The difficulty with the plasmid stabilization system protein from Methanobrevibacter cuticularis is that it is rich in lysine and other charged residues, with hydrophobic ones scattered among them. Long charged side chains are flexible and comfortable in water, so a binder has to repay the cost of ordering and desolvating whichever ones it covers. The candidate here is a 92-residue minibinder.

Target sequence: MLINLKKDISFKIKVYPQVDKFLKRLSKKDPLNLKQVMGSIREIEKEPYKYGFIQGSVKARKKRKGDYRIIYMVDDSTNPPEILIFQAEHRKKVYKNIEDLL

Starting binder: MKKKFEIGAYKDKGKYIVLIELYQVKSEDERKAVPEETVLKFLEEVKKNGFDLPVDVYLQGTAVMKFYTKDEEEQKKLYKFLKKLGKKFSKQ

A model of the two together, with the target as the first chain:
Amino acid sequence: MLINLKKDISFKIKVYPQVDKFLKRLSKKDPLNLKQVMGSIREIEKEPYKYGFIQGSVKARKKRKGDYRIIYMVDDSTNPPEILIFQAEHRKKVYKNIEDLL
Amino acid sequence: MKKKFEIGAYKDKGKYIVLIELYQVKSEDERKAVPEETVLKFLEEVKKNGFDLPVDVYLQGTAVMKFYTKDEEEQKKLYKFLKKLGKKFSKQ
């Protein structure tokens, strides 16, 4: 059996256009949450396989941190291998009582 | 700590892949790696059962094993076997 052990791989981060727009919006509107989201992306870059798959898929993964969820994929067929960030979103917390107060 | 696995099959750039991940639950959103020795023993069992296939093993966060198969038939056979072996791992 040919076993290729891979440790300390440096991945290239690529963000999709919708993520780029979201990050630009956060930089203007909510810089503390931008810092949180960027920190999560750095954690993904360091340990991209640490976080589970969505929907039982073996391609798209999710990482949650606080109220934010990042959806990404690892493409290790490239050189350098890549991490594709598809989505970064605020978990919508819509509670009936909270809406009544707003 | 509870042991779990995840498995899937897909095609990428003409290659038929079965991916299996072994891990321990750290939290709802976070996983802990299993010891490298556990991964190597898992791979020995795979070979012993007739699946002497190329495998990429990623030990960066968890233990991810990507097996490369020749065709969809071999992929399906390996998937069924690895799912069974993963279930045994999670019972330990």
């Amino acid at each position: 059996m040919l076993i290729n052990l891979k440790k300390d791989i440096s991945f290239k981060i690529k963000v999709y256009p919708q993520v780029d727009k979201f990050l630009k919006r956060l930089s203007k509107k909510d810089p503390l949450n931008l810092k949180q989201v960027m920190g999560s992306i750095r954690e993904i870059e360091k340990e991209p396989y640490k976080y589970g798959f969505i929907q039982g898929s073996v391609k798209a993964r999710k990482k949650r941190k606080g109220d934010y969820r990042i959806i990404y994929m690892v493409d290790d067929s490239t050189n350098p291998p890549e991490i594709l960030i598809f989505q970064a979103e605020h978990r919508k917390k819509v509670y009936k009582n909270i809406e009544d107060l707003l | 700590m509870k042991k779990k696995f995840e498995i899937g099959a897909y095609k990428d750039k003409g290659k038929y892949i079965v991916l299996i991940e072994l891990y321990q639950v750290k939290s709802e959103d976070e996983r802990k790696a299993v010891p490298e020795e556990t991964v190597l023993k898992f791979l020995e069992e795979v070979k012993k059962n007739g699946f002497d296939l190329p495998v990429d093993v990623y030990l960066q966060g968890t233990a991810v094993m990507k097996f490369y198969t020749k065709d969809e038939e071999e992929q399906k056979k390996l998937y069924k076997f690895l799912k069974k072996l993963g279930k045994k791992f999670s019972k330990q």

Every structure and every effect on binding described below is computed, and none has been measured. Each variant makes one substitution in the best design so far, which I call the reference. The first reference is the starting binder, which has no reliably predicted position on the target.

With binder isoleucine 7 changed to proline, predicted affinity for the target holds about steady. This position is in the first strand, where proline would remove a backbone NH and restrict the chain. That is usually costly in a sheet, but neither version docks convincingly, so the tie says little about whether proline is tolerated.

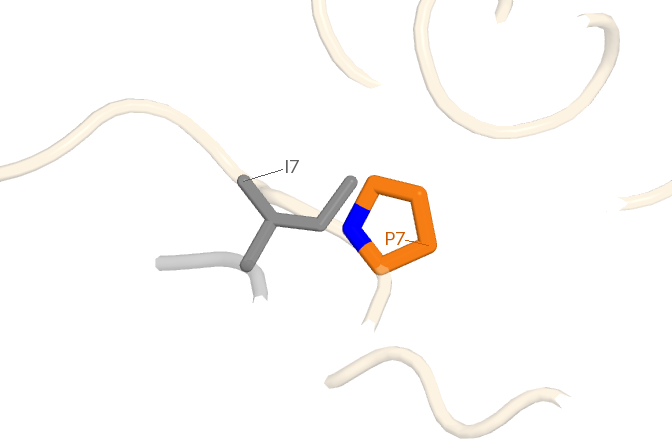
Isoleucine 7 to proline, with the old side chain in gray and the new one in orange; target residues are blue in the close-ups, though none is near enough to appear here. The close-ups each come from a single predicted structure, whose polar contacts are dashed; the text follows the consensus of the predictions, so the two can differ.

The leucine 19 to isoleucine variant has modelled binding on par with the reference. The substitution moves a branch point in the binder's second strand while keeping the same size and hydrophobicity. The binder still has no settled placement, and leucine stays.

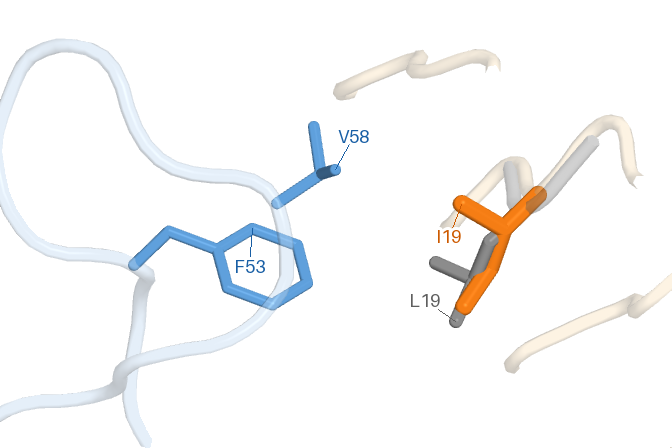
Leucine 19 to isoleucine, shown with target Phe53 and Val58.

For tyrosine 10 to leucine, the computed effect on binding is essentially nil. The binder's first strand gives up an aromatic ring and a hydroxyl for a smaller aliphatic group. Neither complex is defined well enough to compare contacts, and tyrosine is retained.

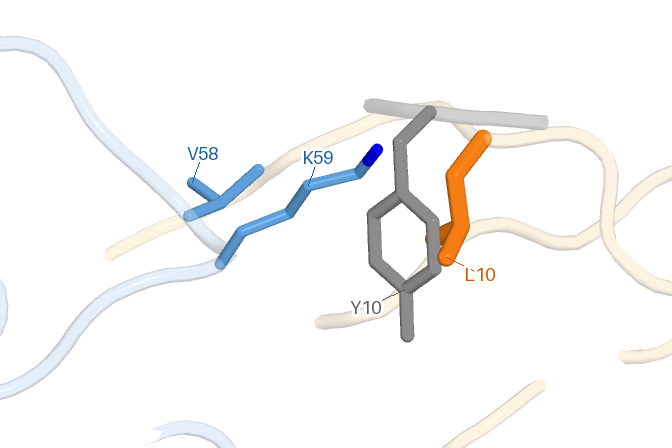
Tyrosine 10 to leucine, shown with target Val58 and Lys59.

In the lysine 66 to tyrosine variant, the binder's predicted hold on the target is about the same. A ring on the fifth strand offers a broad surface to bury at the price of a positive charge, but the docking remains uncertain and the substitution is dropped.

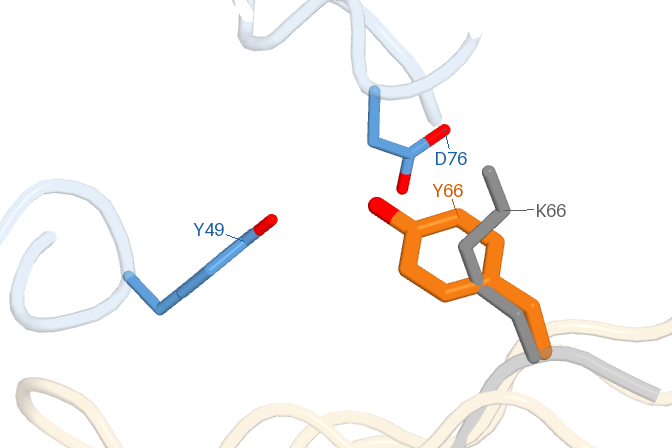
Lysine 66 to tyrosine, with target Tyr49 and Asp76.

When aspartate 29 becomes arginine, expected affinity hardly moves. This reverses a charge in a binder loop, which could matter against such a basic target. Without a trustworthy arrangement of the two chains, though, no charge pairing can be assigned, and aspartate stays.

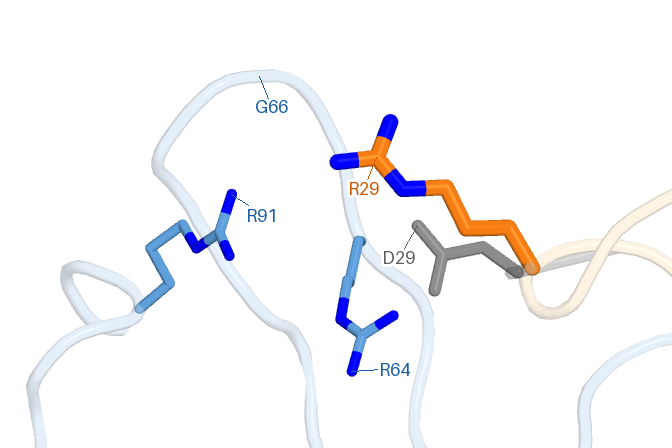
Aspartate 29 to arginine, with target Arg64, Gly66 and Arg91.

The glutamate 36 to glutamine variant is predicted to bind about as well as the reference. An amide replaces a carboxylate in the binder's first helix, removing the charge while preserving the shape. The complex is unresolved either way, so glutamate is kept.

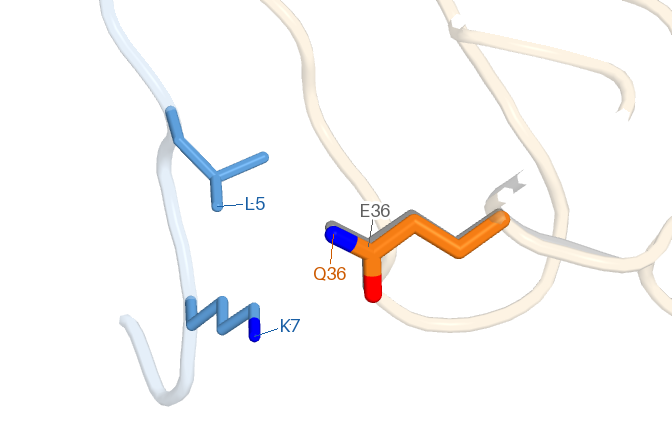
Glutamate 36 to glutamine, alongside target Leu5 and Lys7.

Changing lysine 11 to isoleucine has a neutral effect on computed binding. Beta-branched residues generally suit strands, and this one is in the binder's first strand, but it brings no definite binding mode. The starting binder remains the reference.

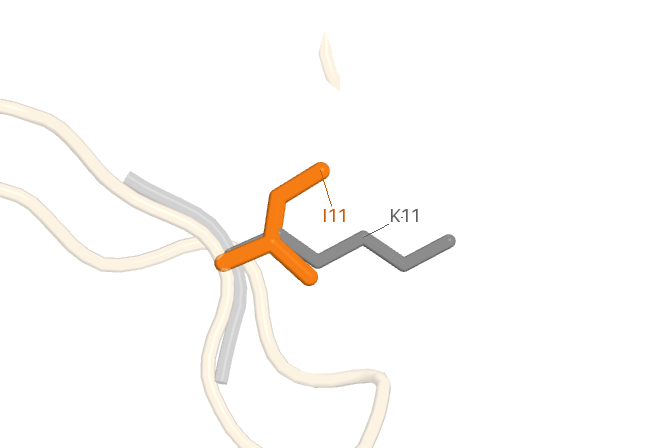
Lysine 11 to isoleucine, with no target residue near enough to be drawn.

In the glutamine 24 to isoleucine variant, the binder's predicted hold on the target is stronger. The complex now has a definite arrangement, yet Ile24, in the binder's second strand, makes no consistent contact with the target. The contacts therefore don't explain the gain. One possibility is that isoleucine, being hydrophobic and well suited to strands, steadies the binder's sheet in a shape that can dock. This variant becomes the reference.

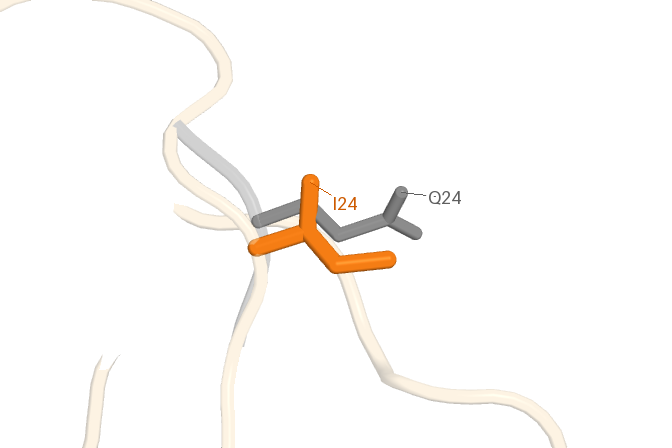
Glutamine 24 to isoleucine, with no target residue within drawing range.

With arginine 31 changed to isoleucine, predicted affinity goes down. In the reference, Arg31 in the binder's third strand lies against target Lys50, and the two share a backbone hydrogen bond. It also sits near target Arg61, so removing its positive charge might look helpful. With isoleucine, however, the binder no longer docks reliably. I would infer that the long arginine side chain supports the local fit by more than the repulsion costs. Arg31 stays.

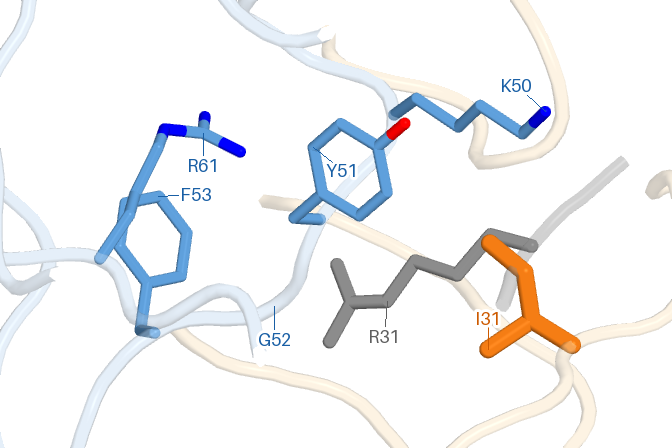
Arginine 31 to isoleucine, with target Lys50, Tyr51, Gly52, Phe53 and Arg61.

The glutamine 60 to lysine variant comes out level with the reference in modelled binding. Gln60, in a binder loop, rests against target Asp8 and Ile9 and hydrogen bonds to the backbones of both, as well as that of target Lys46. Lysine keeps the bond to Ile9, leans on target Phe11 and Pro48, and adds a main-chain hydrogen bond with target Tyr49.

Nearby, binder Tyr58 gains contact with target Phe11 but loses its hydrogen bond to target Asp76, and binder Leu59 loses its backbone bond with target Lys6. The gains and losses appear to cancel, suggesting that either long, hydrogen-donating side chain can serve here. The reference keeps glutamine.

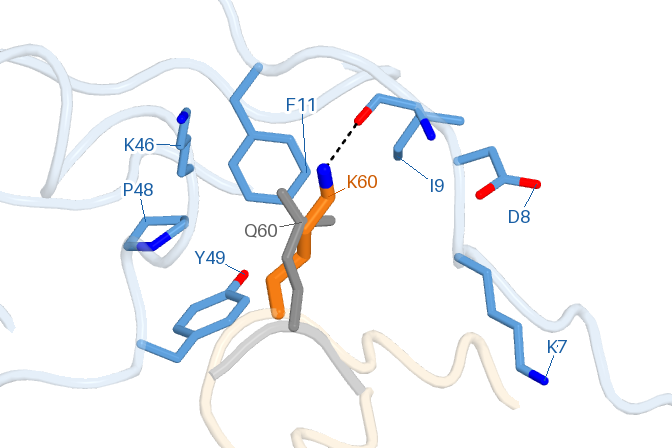
Glutamine 60 to lysine, among target residues including Asp8, Ile9, Phe11, Lys46, Pro48 and Tyr49.

For threonine 62 to serine, the computed effect on binding is strongly favorable. Thr62, in the same binder loop, hydrogen bonds to the backbone of target Tyr49. Serine settles against that tyrosine and pairs with it main chain to main chain, and binder Gln60 gains a backbone bond to it too. Farther away, binder Glu21 meets target Phe53 and binder Glu30 meets target Tyr51, while binder Leu59 gives up its backbone bond with target Lys6 and its contact with Lys7.

The chemical difference is just a methyl group. Removing it plausibly lets the loop fit more closely around target Tyr49 and reseats the neighboring strands. Ser62 joins Ile24 in the new reference.

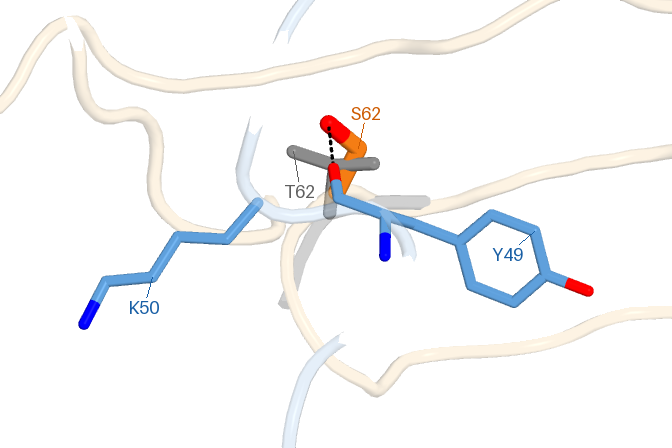
Threonine 62 to serine, with target Tyr49 and Lys50.

In the serine 62 to aspartate variant, the binder's predicted hold is much weaker. Aspartate preserves both the backbone bond and the contact with target Tyr49, so the visible losses are elsewhere. Binder Glu21 leaves target Phe53, binder Glu30 stops resting on target Lys50 and Tyr51, and the bond between binder Leu59 and target Lys6 returns. That partly undoes the rearrangement seen with serine. Since threonine and aspartate both fare far worse, the site probably has little room, and a carboxylate may add a desolvation cost. Serine stays.

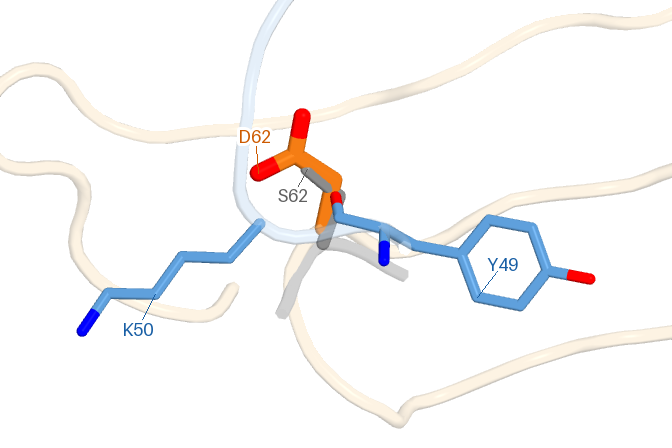
Serine 62 to aspartate, with target Tyr49 and Lys50.

When valine 64 becomes isoleucine, expected affinity falls sharply. Either residue, on the binder's fifth strand, touches target Tyr49. With isoleucine, though, binder Ser62 loses its backbone bond to that tyrosine and binder Glu21 loses contact with target Phe53. The extra carbon seems to act as a wedge in a spot that valine already fills, so valine is retained.

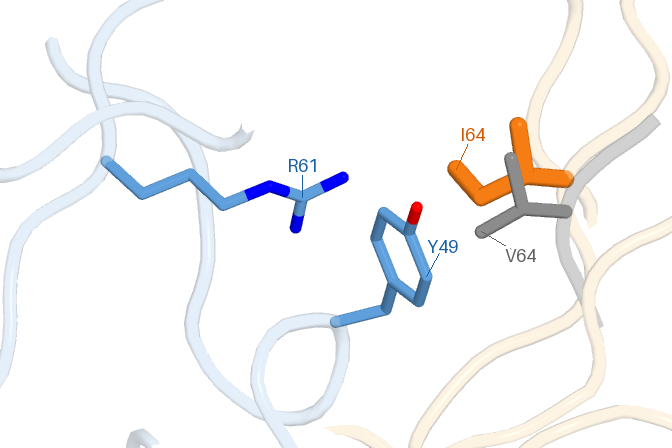
Valine 64 to isoleucine, shown with target Tyr49 and Arg61.

The glutamate 30 to asparagine variant has weaker modelled binding than the reference. Glu30, on the binder's third strand, forms a salt bridge with target Lys50 and lies against both Lys50 and Tyr51. Shorter, neutral asparagine keeps only the contact with Lys50. A new salt bridge between binder Glu28 and target Arg64 apparently falls short of compensating. Charge and reach may both matter, since this substitution removes them together. Glu30 stays.

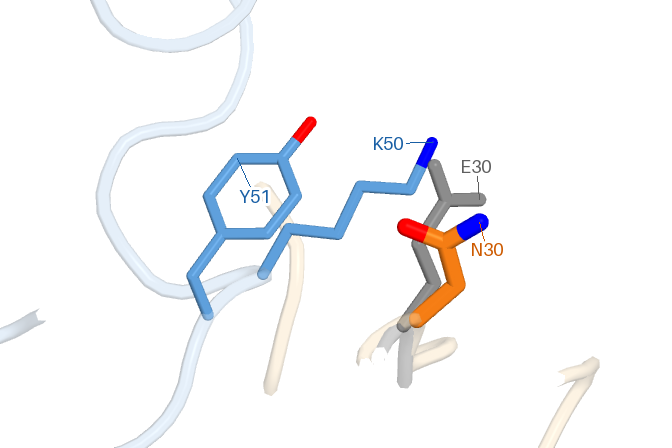
Glutamate 30 to asparagine, beside target Lys50 and Tyr51.

Changing glutamine 60 to proline has a strongly unfavorable effect on predicted binding. In the current reference, Gln60 touches target Asp8 and Ile9, hydrogen bonds to the backbones of target Ile9 and Lys46, and pairs through its own backbone with target Tyr49. Proline maintains no lasting target contact. Binder Ser62 also loses its backbone bond with target Tyr49, binder Glu21 leaves target Phe53, and the salt bridge from binder Asp56 to target Lys6 breaks, although binder Glu28 and Asp29 pick up target Arg64.

Unlike glutamine and lysine, proline can donate no hydrogen bond, and its ring constrains the loop. Either property could explain why it fails where lysine is tolerated. The reference is unchanged.

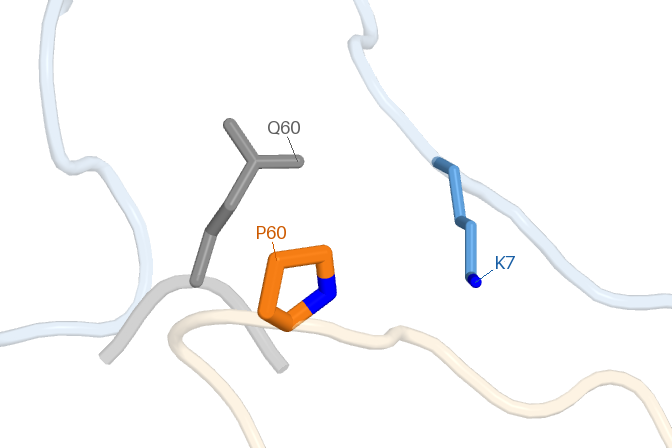
Glutamine 60 to proline, with the old binder superimposed on the new pose and target Lys7 drawn.

In the arginine 31 to asparagine variant, the binder's computed hold on the target is far weaker. Asparagine hydrogen bonds to the backbone of target Lys50, but arginine's main-chain pairing and close fit with that residue are gone. So are the hydrogen bond from binder Lys13 to target Ser77, the contact of binder Glu30 with target Tyr51, and the salt bridge from binder Asp56 to target Lys6. In exchange, binder Glu28 pairs with target Arg64 and binder Tyr58 reaches target Pro81.

Both a hydrophobic and a polar replacement do worse, which suggests that arginine's length helps align this strand despite the like charge nearby. Arginine is kept.

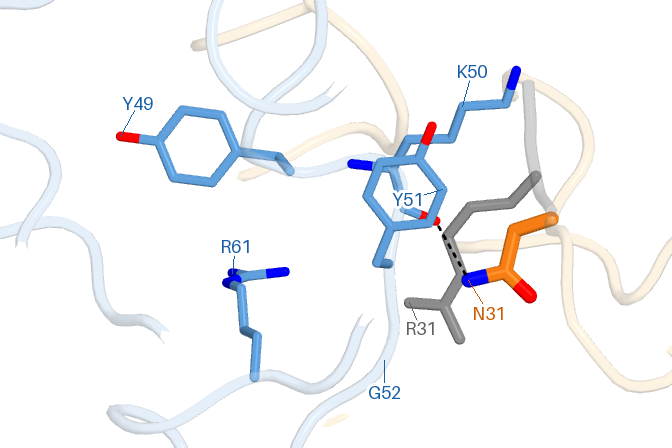
Arginine 31 to asparagine, with target Tyr49, Lys50, Tyr51, Gly52 and Arg61.

With alanine 9 changed to leucine, predicted affinity stays roughly where it is. Neither side chain, on the binder's first strand, engages the target consistently. The added hydrophobic bulk seems to be accommodated without helping the interface, and alanine stays.

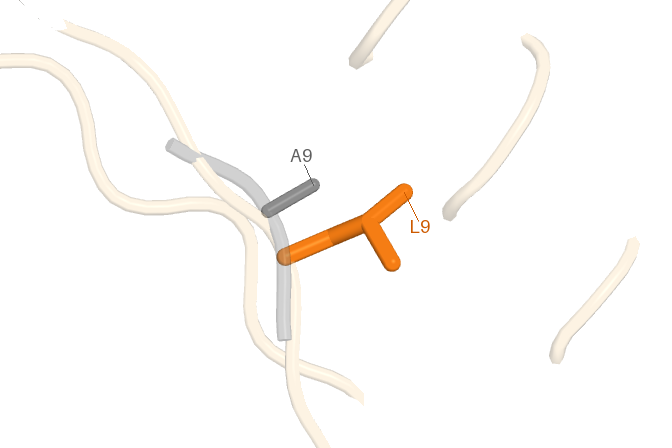
Alanine 9 to leucine, with no target residue close enough to show.

The glutamate 6 to leucine variant is predicted to bind much more weakly than the reference. Glu6, on the binder's first strand, lies against target Phe53. Leucine touches both Phe53 and target Val58, which locally looks like a good hydrophobic match. However, binder Tyr10, Lys13 and Glu21 lose their packing against target Lys59, Ser77 and Phe53, respectively, while binder Asp29 gains contact with target Arg64. My reading is that fitting the branched leucine shifts the sheet at the expense of its other contacts. Glutamate is retained.

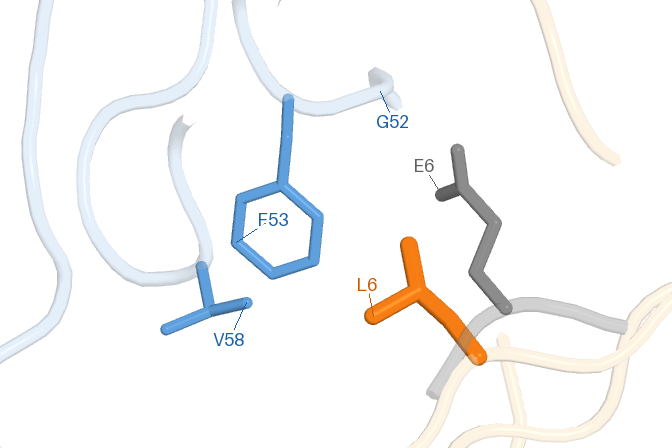
Glutamate 6 to leucine, with target Gly52, Phe53 and Val58.

For leucine 19 to glutamine, the computed effect on binding is favorable. Leu19, on the binder's second strand, only grazes target Phe53, and glutamine makes similarly light contact with target Phe53 and Arg61. The salt bridge from binder Asp56 to target Lys6 is lost, so the contacts offer no clear explanation. An amide may suit the neighborhood of an arginine better than a hydrocarbon does. The earlier tie with isoleucine is compatible with that idea, though it comes from a binder with no settled placement. Gln19 is carried forward.

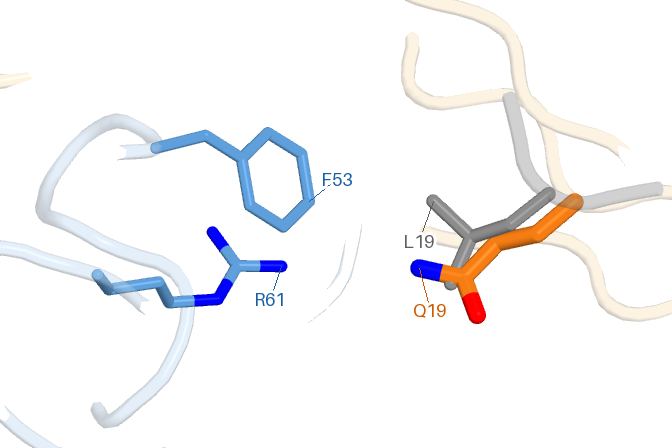
Leucine 19 to glutamine, with target Phe53 and Arg61.

The best design overall thus combines glutamine 24 to isoleucine, threonine 62 to serine and leucine 19 to glutamine. Its predicted binding is far better than that of the starting binder, and its interface is modelled with confidence.

Final binder: MKKKFEIGAYKDKGKYIVQIELYIVKSEDERKAVPEETVLKFLEEVKKNGFDLPVDVYLQGSAVMKFYTKDEEEQKKLYKFLKKLGKKFSKQ

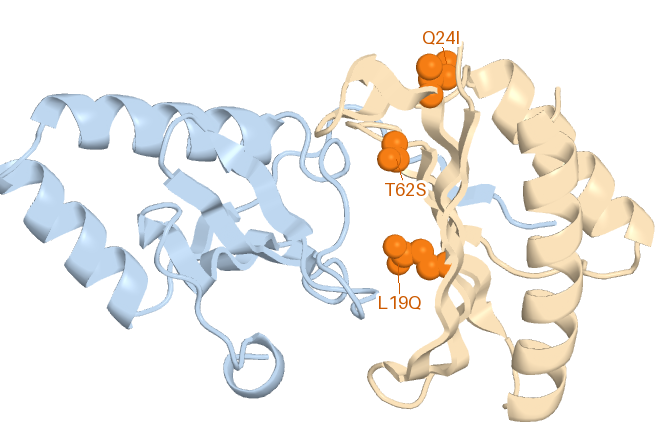
The whole final complex, with the target in pale blue, the binder in pale orange and the side chains that differ from the start as orange spheres.

What the predictions favor against this target is backbone pairing supported by closely fitted side chains. Binder Val55 and Val57 pair with the target's N-terminal stretch at Leu2, Asn4 and Lys6. Around them, binder Leu43, Val46 and Leu59 cover target Met1, Ile3 and Leu5, while binder Tyr58 touches target Ile9 and Tyr49 and hydrogen bonds to Asp76. These positions are untested by substitution, so the case for hydrophobic and aromatic residues there rests on the modelled structure. The salt bridges from binder Asp29, Glu36 and Lys66 to target Arg64, Lys7 and Asp76, respectively, are likewise untested in a docked binder.

The firmest preferences surround target Tyr49 through Phe53. On the binder, they are a long hydrogen bond donor at 60, a small serine at 62, valine at 64, glutamate at 30 to meet target Lys50, and arginine at 31. Against target Phe53, the models favor keeping binder Glu6 and Glu21, whose contact with that ring disappears in several of the poorest variants in the case of Glu21. Binder Ile24 and Gln19 are favored as well, despite little or no direct contact.

The predictions argue against proline at 60, extra bulk at 62 or 64, shorter side chains at 30 or 31, and leucine at 6. A new salt bridge or hydrophobic contact appears to be worth little here if it comes at the cost of the fit along target Tyr49 through Phe53.